Target, a YCII-related domain-containing protein from Solirubrobacterales: MPSFLFSFRAPRDYAPTADTRADWNGFFQGLSPHLEDIGNPIFSRQSVGETGGATVLGGYTLINAGSLEEARELAAGCPLVTRGGGVEIGEITPLSEMPGATRAGSQTTTA

Starting antibody Fv: VH: EVQLVQSGAEVKKPGASVKVSCKASGYNIQRIYLYWVRQAPGQGLEWIGEIIPQFEMKNFNEKFKSRATLTVDTSTSTAYLELSSLRSEDTAVYYCARFARKTYWGQGTLVTVSS VL: DIQMTQSPSSLSASVGDRVTITCKASQNINFRLAWFQQKPGKAPKGLIYSSSYQYSGVPSRFSGSGSGTDFTLTISSLQPEDFATYYCQQYFGGTNTFGQGTKVEIK

This is the structural model for those sequences.
């Protein structure tokens, strides 16, 4: 069963309130059977290279799901989606499935 | 290996309170929801509530919200359910559980409420 | 208040039979439905989440289907260890509700 990173993208002027806390509580409760790690908020950030855009890195969560499509459907309830932000979703690739990967017991990679 | 180990059986009188413990090992109790579920004799499963300490988030079945308290002591990796104003219909086995790739349940704690 | 209604309440079946259990939600819960197995005197065990996905280590004979309000658990070839009570559970929005259970007994 694949694992996914939810990378939360907040608008630059995002400010948590009591209402947003309730929305996040509902969002995470709806993820709970899929949660691998609820993750952390991120308030301090810097960039190197091209990371531009109207939103900033605001936090992360790790989940499991049957597919990227299911992960997208689970992310749709994120409070940021209706507040000028969103969720960037990545399917986590195990190192054993990397291009040029070798058998277990060898740490040779071609990345 | 994930394990959830609960405190022993309790006998209480109506109007009293009970506090059931659930000690977690094999994972970080702060990062995943822990559920509380009960089962009265001969009956089905009933959700009480859930807690995740990371953001102090709790969700309750409205039936229990006024009487149930969920806490976690992260230093001992132990969760607690406290149920107050006990009635005879609160007689049940109380379970803690965690869900993720695999489900883990405590062994259950029998709480008997009788005069 | 989302209610979950299972059918049947009980059934009798033989080893090798195909068994089907249904669960109906009182409102649309999308795919947020799980199935659990419980044997007498034991804690429940998760079988299915998100309507159709198996928890880790669950035998392939257990499958789930459905979305919205109507859901099905199927056991394709009943084994001796499958005689148990089965519960559906919704986890939609800020709530969780179990069905009343379906007891599967030896015929």
């Amino acid at each position: 069963m694949p694992s996914f990173l939810f990378s939360f993208r907040a608008p630059r002027d995002y400010a948590p309130t009591a209402d947003t806390r309730a929305d996040w509580n509902g969002f995470f409760q709806g993820l709970s059977p899929h949660l691998e790690d609820i993750g952390n908020p991120i308030f301090s950030r810097q960039s190197v290279g091209e990371t531009g855009g109207a939103t900033v890195l605001g936090g992360y969560t790790l989940i499991n799901a049957g597919s990227l499509e299911e992960a997208r459907e689970l992310a749709a309830g994120c409070p940021l989606v209706t507040r000028g932000g969103g969720v960037e979703i990545g399917e986590i690739t195990p190192l054993s499935e990397m291009p040029g990967a070798t058998r277990a017991g060898s740490q040779t990679t071609t990345a | 290996e994930v394990q959830l180990v609960q405190s022993g059986a309790e006998v209480k009188k109506p109007g009293a309170s009970v506090k059931v413990s659930c000690k977690a090992s094999g994972y970080n109790i702060q990062r995943i929801y822990l559920y509380w579920v009960r089962q009265a004799p001969g009956q089905g499963l009933e959700w009480i509530g859930e807690i995740i300490p990371q953001f102090e988030m709790k969700n309750f079945n409205e039936k229990f919200k006024s009487r149930a308290t969920l806490t976690v002591d992260t230093s001992t990796s132990t969760a607690y359910l406290e149920l107050s104003s006990l009635r005879s219909e609160d007689t049940a086995v109380y379970y803690c559980a965690r869900f993720a790739r695999k489900t883990y349940w405590g062994q259950g704690t029998l709480v008997t409420v009788s005069s | 208040d989302i209610q979950m209604t299972q059918s049947p309440s009980s059934l009798s079946a033989s080893v090798g039979d195909r068994v089907t259990i249904t669960c109906k939600a009182s409102q649309n819960i999308n795919f947020r439905l799980a199935w659990f197995q419980q044997k007498p005197g034991k804690a429940p065990k998760g079988l299915i989440y998100s309507s159709s996905y198996q928890y880790s280590g669950v035998p392939s004979r257990f499958s789930g289907s459905g979305s919205g309000t109507d859901f099905t658990l199927t056991i394709s070839s009943l084994q001796p260890e499958d005689f148990a009570t089965y519960y559906c559970q919704q986890y939609f929005g800020g709530t969780n509700t179990f069905g009343q259970g379906t007891k599967v007994e030896i015929k």

The site centers on the target's helical stretch from W24 to H34 and the following loop, L35 to P41, with M1, E70 and L74 nearby. Antibody residues are marked VH or VL and numbered sequentially along each chain; unmarked residues are the target's. All structures and outcomes are model predictions, so experiments might show something different. Each mutant is made from the baseline, the best design so far.

## Mutant 1

Q: What do VH R31Q and VL S50H, Y53N and G94M do? VH R31 salt-bridges D37, VL S50 hydrogen-bonds H34 and E70, VL Y53 rests against G66 and E70, and VL G94 grazes Q29.

A: The mutant ranks far worse. The model cannot place it reliably, so the cause is unclear.

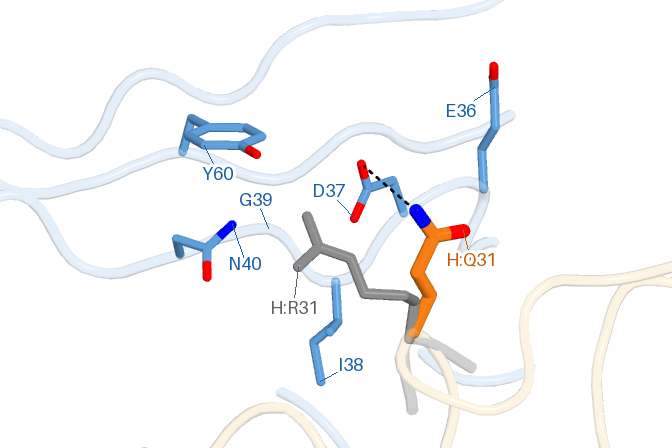
VH R31Q near D37, N40 and Y60, with the old side chain gray, the new one orange and target residues blue. Only one of the repeated predictions is pictured each time, with dashes for its possible hydrogen bonds; a bond that most other predictions lack is treated as absent in the text.

## Mutant 2

Q: What about VH R31K with VL R32H? Besides pairing with D37, VH R31 hydrogen-bonds N40 and Y60, while VL R32 bonds to G30's backbone.

A: This pair ranks better and becomes the baseline. VH K31 gives up N40 and Y60 but keeps the salt bridge and a backbone bond to I38, and VL H32 lies against G30. Shorter side chains may fit more easily, though neither substitution is tested alone.

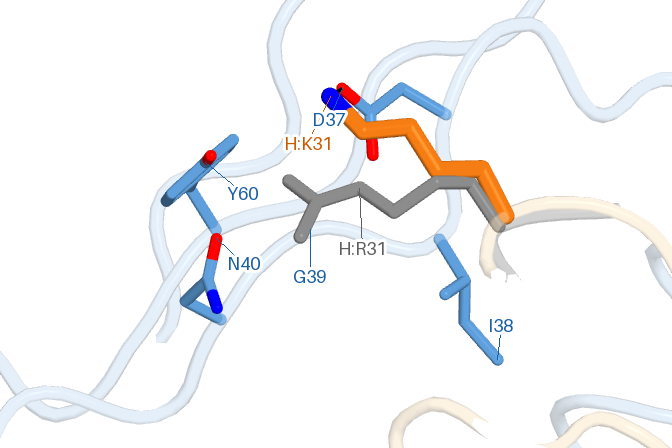
VH R31K beside D37, I38, N40 and Y60.

## Mutant 3

Q: VH K31M removes the charge that pairs with D37. Does it matter?

A: The ranking is essentially unchanged, and lysine stays. Methionine still contacts D37 and keeps the backbone bond to I38, suggesting the salt bridge is dispensable.

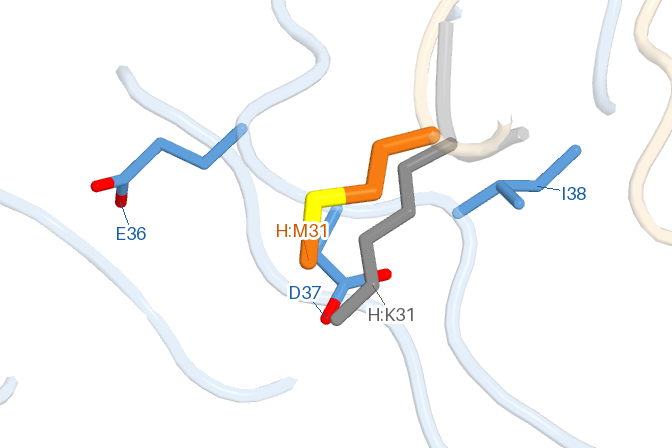
VH K31M beside E36, D37 and I38.

## Mutant 4

Q: VL Y55 only brushes P33. What does VL Y55F change?

A: The calculation has no preference, so the baseline stands. Phenylalanine brushes P33 too, and the hydroxyl apparently adds little.

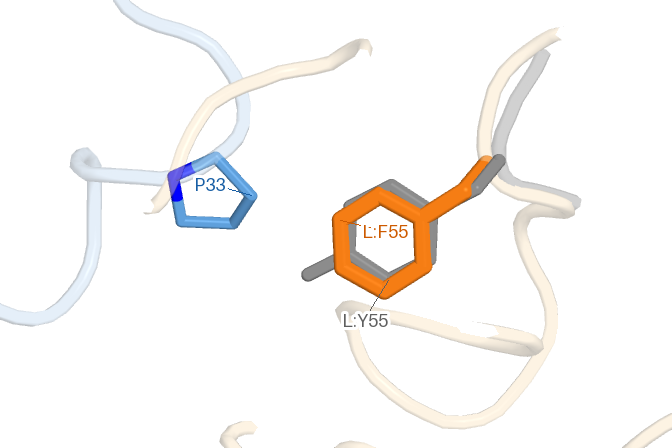
VL Y55F near P33.

## Mutant 5

Q: How do VH Y35S, E50H, I52L and F55M fare? VH Y35 and E50 hydrogen-bond the target's S32 and Q29, respectively. VH I52 contacts I38, and VH F55 covers I38, N40 and P41.

A: They are strongly disfavored by the calculation. VH H50 and L52 keep their partners, but VH S35 loses contact and VH M55 only grazes F28. Losing the ring over the loop is a plausible cost.

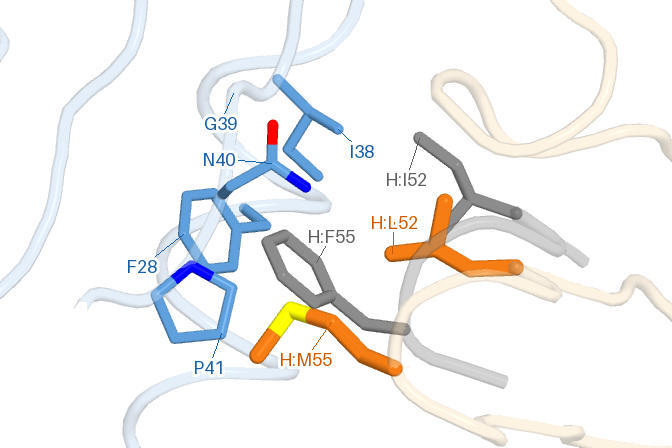
VH F55M and I52L near the target's F28, I38 and P41.

## Mutant 6

Q: What follows from VH Y33R and I52V plus VL Y53A and G94N? VH Y33 sits against F28, Q29, S32 and L35, and VH I52 against I38. VL Y53 contacts M1, H34 and E70, and the VL G94 backbone bonds to Q29.

A: By the model, this mutant is less likely to bind. VH R33 and VL N94 hydrogen-bond N25, but VH V52 hardly reaches I38, VL A53 loses contact, and VH K31's backbone bond disappears. The new polar contacts probably cannot replace the lost packing.

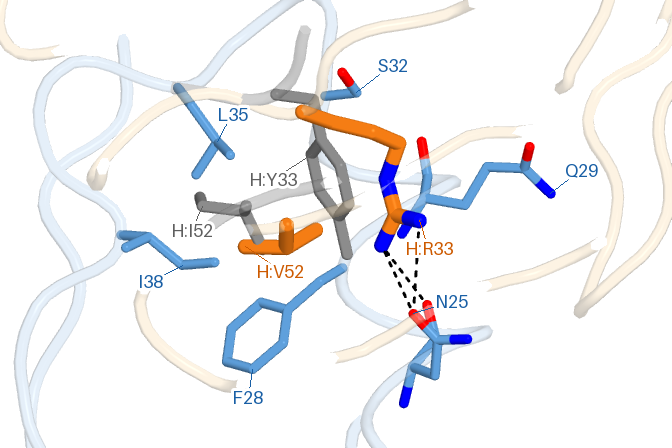
VH Y33R and I52V near the target's N25, F28 and I38.

## Mutant 7

Q: And VH I32G, Y35F and F99R with VL Y91N? VH I32 contacts E36, VH Y35 bonds to S32, VH F99 skims S32 and P33, and VL Y91 covers Q29, G30 and P33.

A: The result is far inferior by the score. No dependable binding arrangement emerges, so blaming the lost rings around P33 is only a guess.

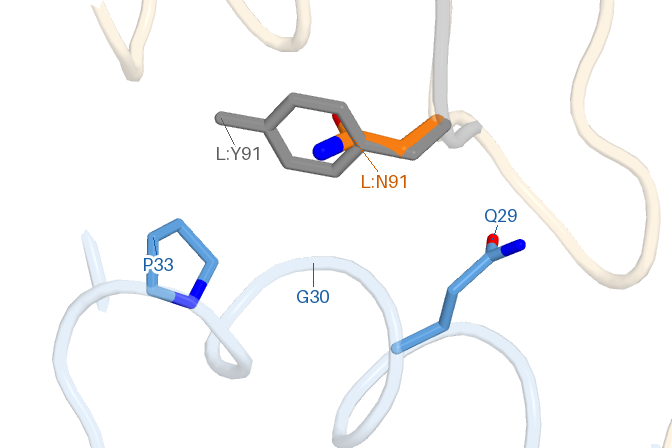
VL Y91N, overlaid on the baseline's pose, near Q29, G30 and P33.

## Mutant 8

Q: What happens with VH I32R, Y33F and I52P plus VL N96H? The old VH residues contact the target's E36, F28 patch and I38, respectively, while VL N96 grazes Q29.

A: The combination is computed to be very unfavorable. VH R32 bonds to the S32 and L35 backbones, VH F33 contacts N25, F28 and Q29, and VL H96 bonds to Q29. However, VH positions 31, 52, 54 and 55 lose contacts with I38, perhaps because proline reshapes the antibody's loop.

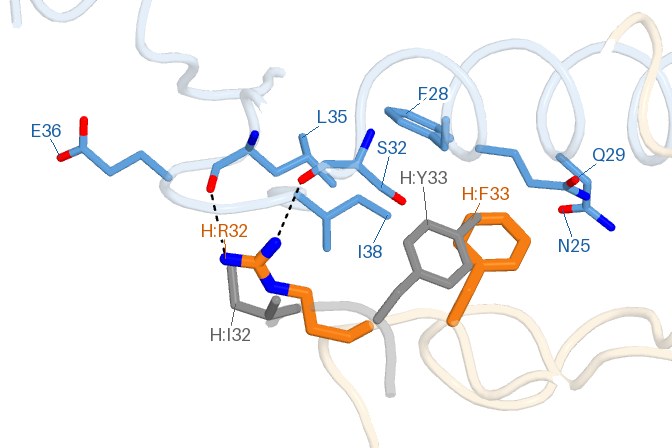
VH Y33F and I32R near the target's F28, S32, L35 and E36.

## Mutant 9

Q: How about VH K31Y and A100G with VL G93K and G94L? VH K31 holds D37 and I38, and VL G94 bonds to Q29. VH A100 and VL G93 lightly touch the helical stretch.

A: This set ranks worse. VH Y31 keeps the backbone bond without the salt bridge, VH G100 bonds to P33's backbone, and VL L94 reaches N25 and G26. VL Y91 and F92 lose their contacts with the target's Q29, but nothing clearly explains the drop.

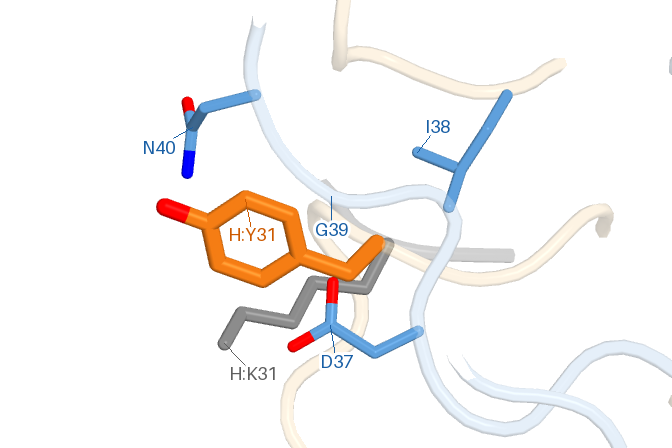
VH K31Y beside D37 and I38.

## Mutant 10

Q: What do VH Y33F, I52Y and R101Y do alongside VL Y91N? In order, the originals contact the target's F28 patch, I38, N64, and the Q29, G30 and P33 surface.

A: The calculation disfavors them. VH F33 and Y52 keep their partners, VH Y101 bonds to N64, and VL N91 trades packing for a bond to Q29's backbone. That trade may hurt, as may VH K31's separation from D37 and I38.

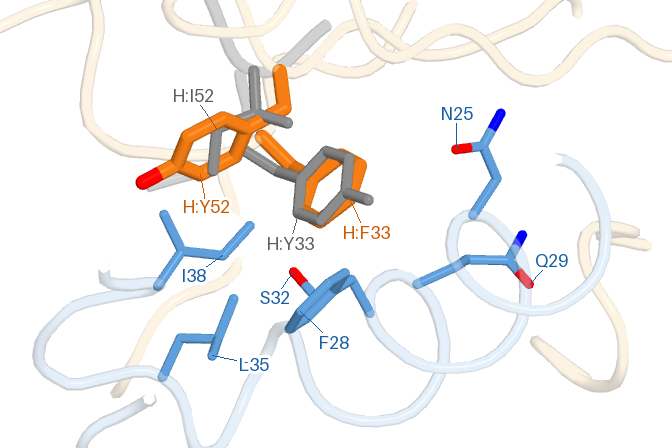
VH Y33F and I52Y near the target's F28, L35 and I38.

## Mutant 11

Q: VH Q54 contacts I38 and hydrogen-bonds N40 and G39's backbone. What does VH Q54N do?

A: It is superior by the score and joins the baseline. Asparagine only skims G39 and N40, while VH F55 gains contact with G39. The shorter side chain may let that ring settle, though the contacts explain the gain poorly.

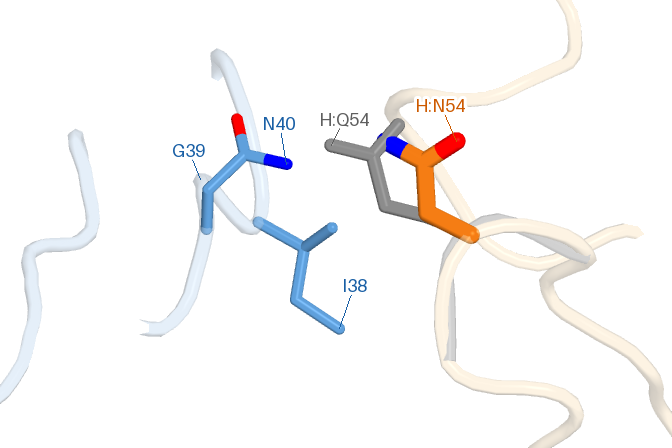
VH Q54N beside I38, G39 and N40.

## Mutant 12

Q: VL S50 hydrogen-bonds H34, and the VL G94 backbone bonds to Q29. What comes of VL S50P and G94D?

A: Binding is much less likely, by the model. Both bonds vanish, although VL P50 rests against H34 and E70, and VL Y53 loses its H34 packing and E70 bond. Proline may distort its loop, or aspartate may fit poorly beside the helix.

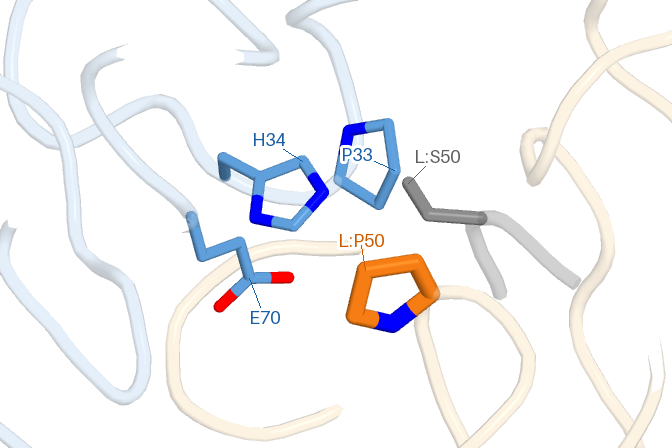
VL S50P near P33, H34 and E70.

## Mutant 13

Q: VH F55 spans I38 to P41, and VL G94 bonds to Q29. How do VH F55Y and VL G94N compare?

A: They rank about level with the baseline and are not kept. VH Y55 adds F28, and VL N94 shifts to N25 and G26, while VH E50 and VL F92 lose bonds to Q29. Gains and losses may cancel.

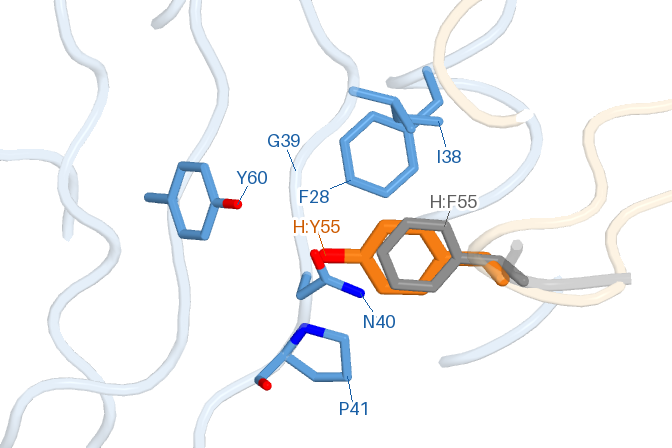
VH F55Y near F28, I38, P41 and Y60.

## Mutant 14

Q: What about VH E50R and F99D with VL Y49H and S50I? VH E50 bonds to Q29, VH F99 skims S32 and P33, VL Y49 covers P33 and H34, and VL S50 bonds to H34.

A: This mutant ranks far worse. Its placement is too uncertain to interpret, though the altered charges could contribute.

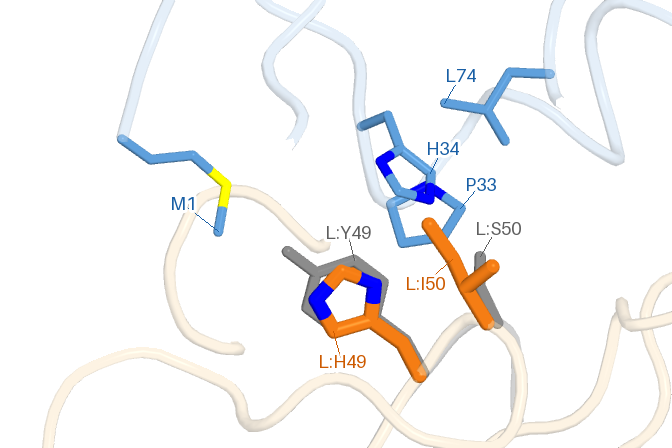
VL Y49H and S50I, overlaid on the baseline's pose, near the target's P33 and H34.

## Mutant 15

Q: How do VH Y35T, I52V and F55Y fare with VL Y55G? VH Y35 bonds to S32, VH I52 contacts I38, VH F55 spans I38 to P41, and VL Y55 brushes P33.

A: The calculation favors them, and all carry forward. VH T35 and VL G55 make no lasting contact, VH V52 keeps I38, and VH Y33 now reaches it too. VH Y55 adds F28 and hydrogen-bonds the backbones of N40 and Y60. Smaller neighbors may let this tyrosine seat better, but no substitution can take sole credit.

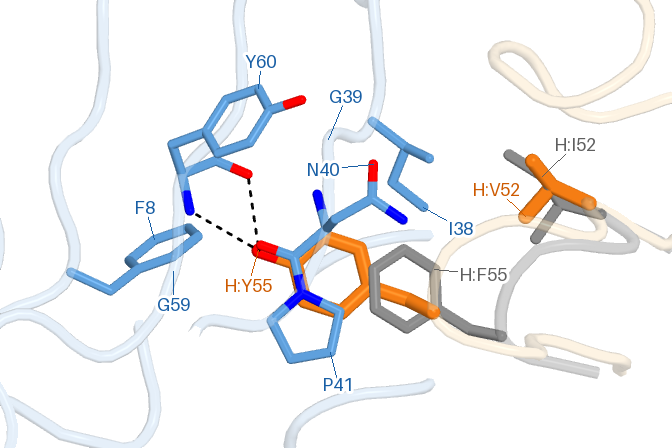
VH F55Y and I52V near the target's I38, N40, P41 and Y60.

## What the target wants

Mutant 15 is the overall best, ranking far better than the start with a confidently predicted interface. It carries VH R31K, Y35T, I52V, Q54N and F55Y, plus VL R32H and Y55G.

Final sequence: VH: EVQLVQSGAEVKKPGASVKVSCKASGYNIQKIYLTWVRQAPGQGLEWIGEIVPNYEMKNFNEKFKSRATLTVDTSTSTAYLELSSLRSEDTAVYYCARFARKTYWGQGTLVTVSS VL: DIQMTQSPSSLSASVGDRVTITCKASQNINFHLAWFQQKPGKAPKGLIYSSSYQGSGVPSRFSGSGSGTDFTLTISSLQPEDFATYYCQQYFGGTNTFGQGTKVEIK

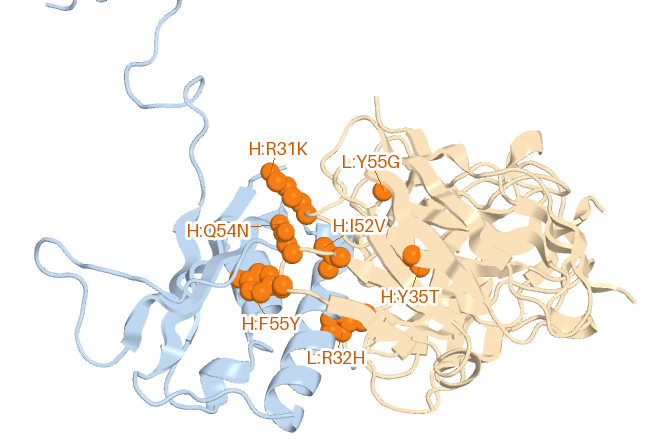
The final complex, with the target pale blue, the antibody pale orange and side chains that differ from the start as orange spheres.

The predictions favor a close fit around the target's I38: valine at VH 52, asparagine at VH 54, and a ring at VH 55, where tyrosine can also bond to backbone. At VH 31, lysine and methionine both serve, so the backbone bond to I38 seems more important than charge.

Along the helical stretch, favored designs keep tyrosines at VH 33 and VL 49, 53 and 91. They also keep VL S50 bonded to H34 and the backbone around VL G94 bonded to Q29.

The predictions argue against replacing those rings with small or charged residues, putting proline at VH 52 or VL 50, or trading broad packing for scattered hydrogen bonds. These cautions come from combined substitutions, so each remains an inference.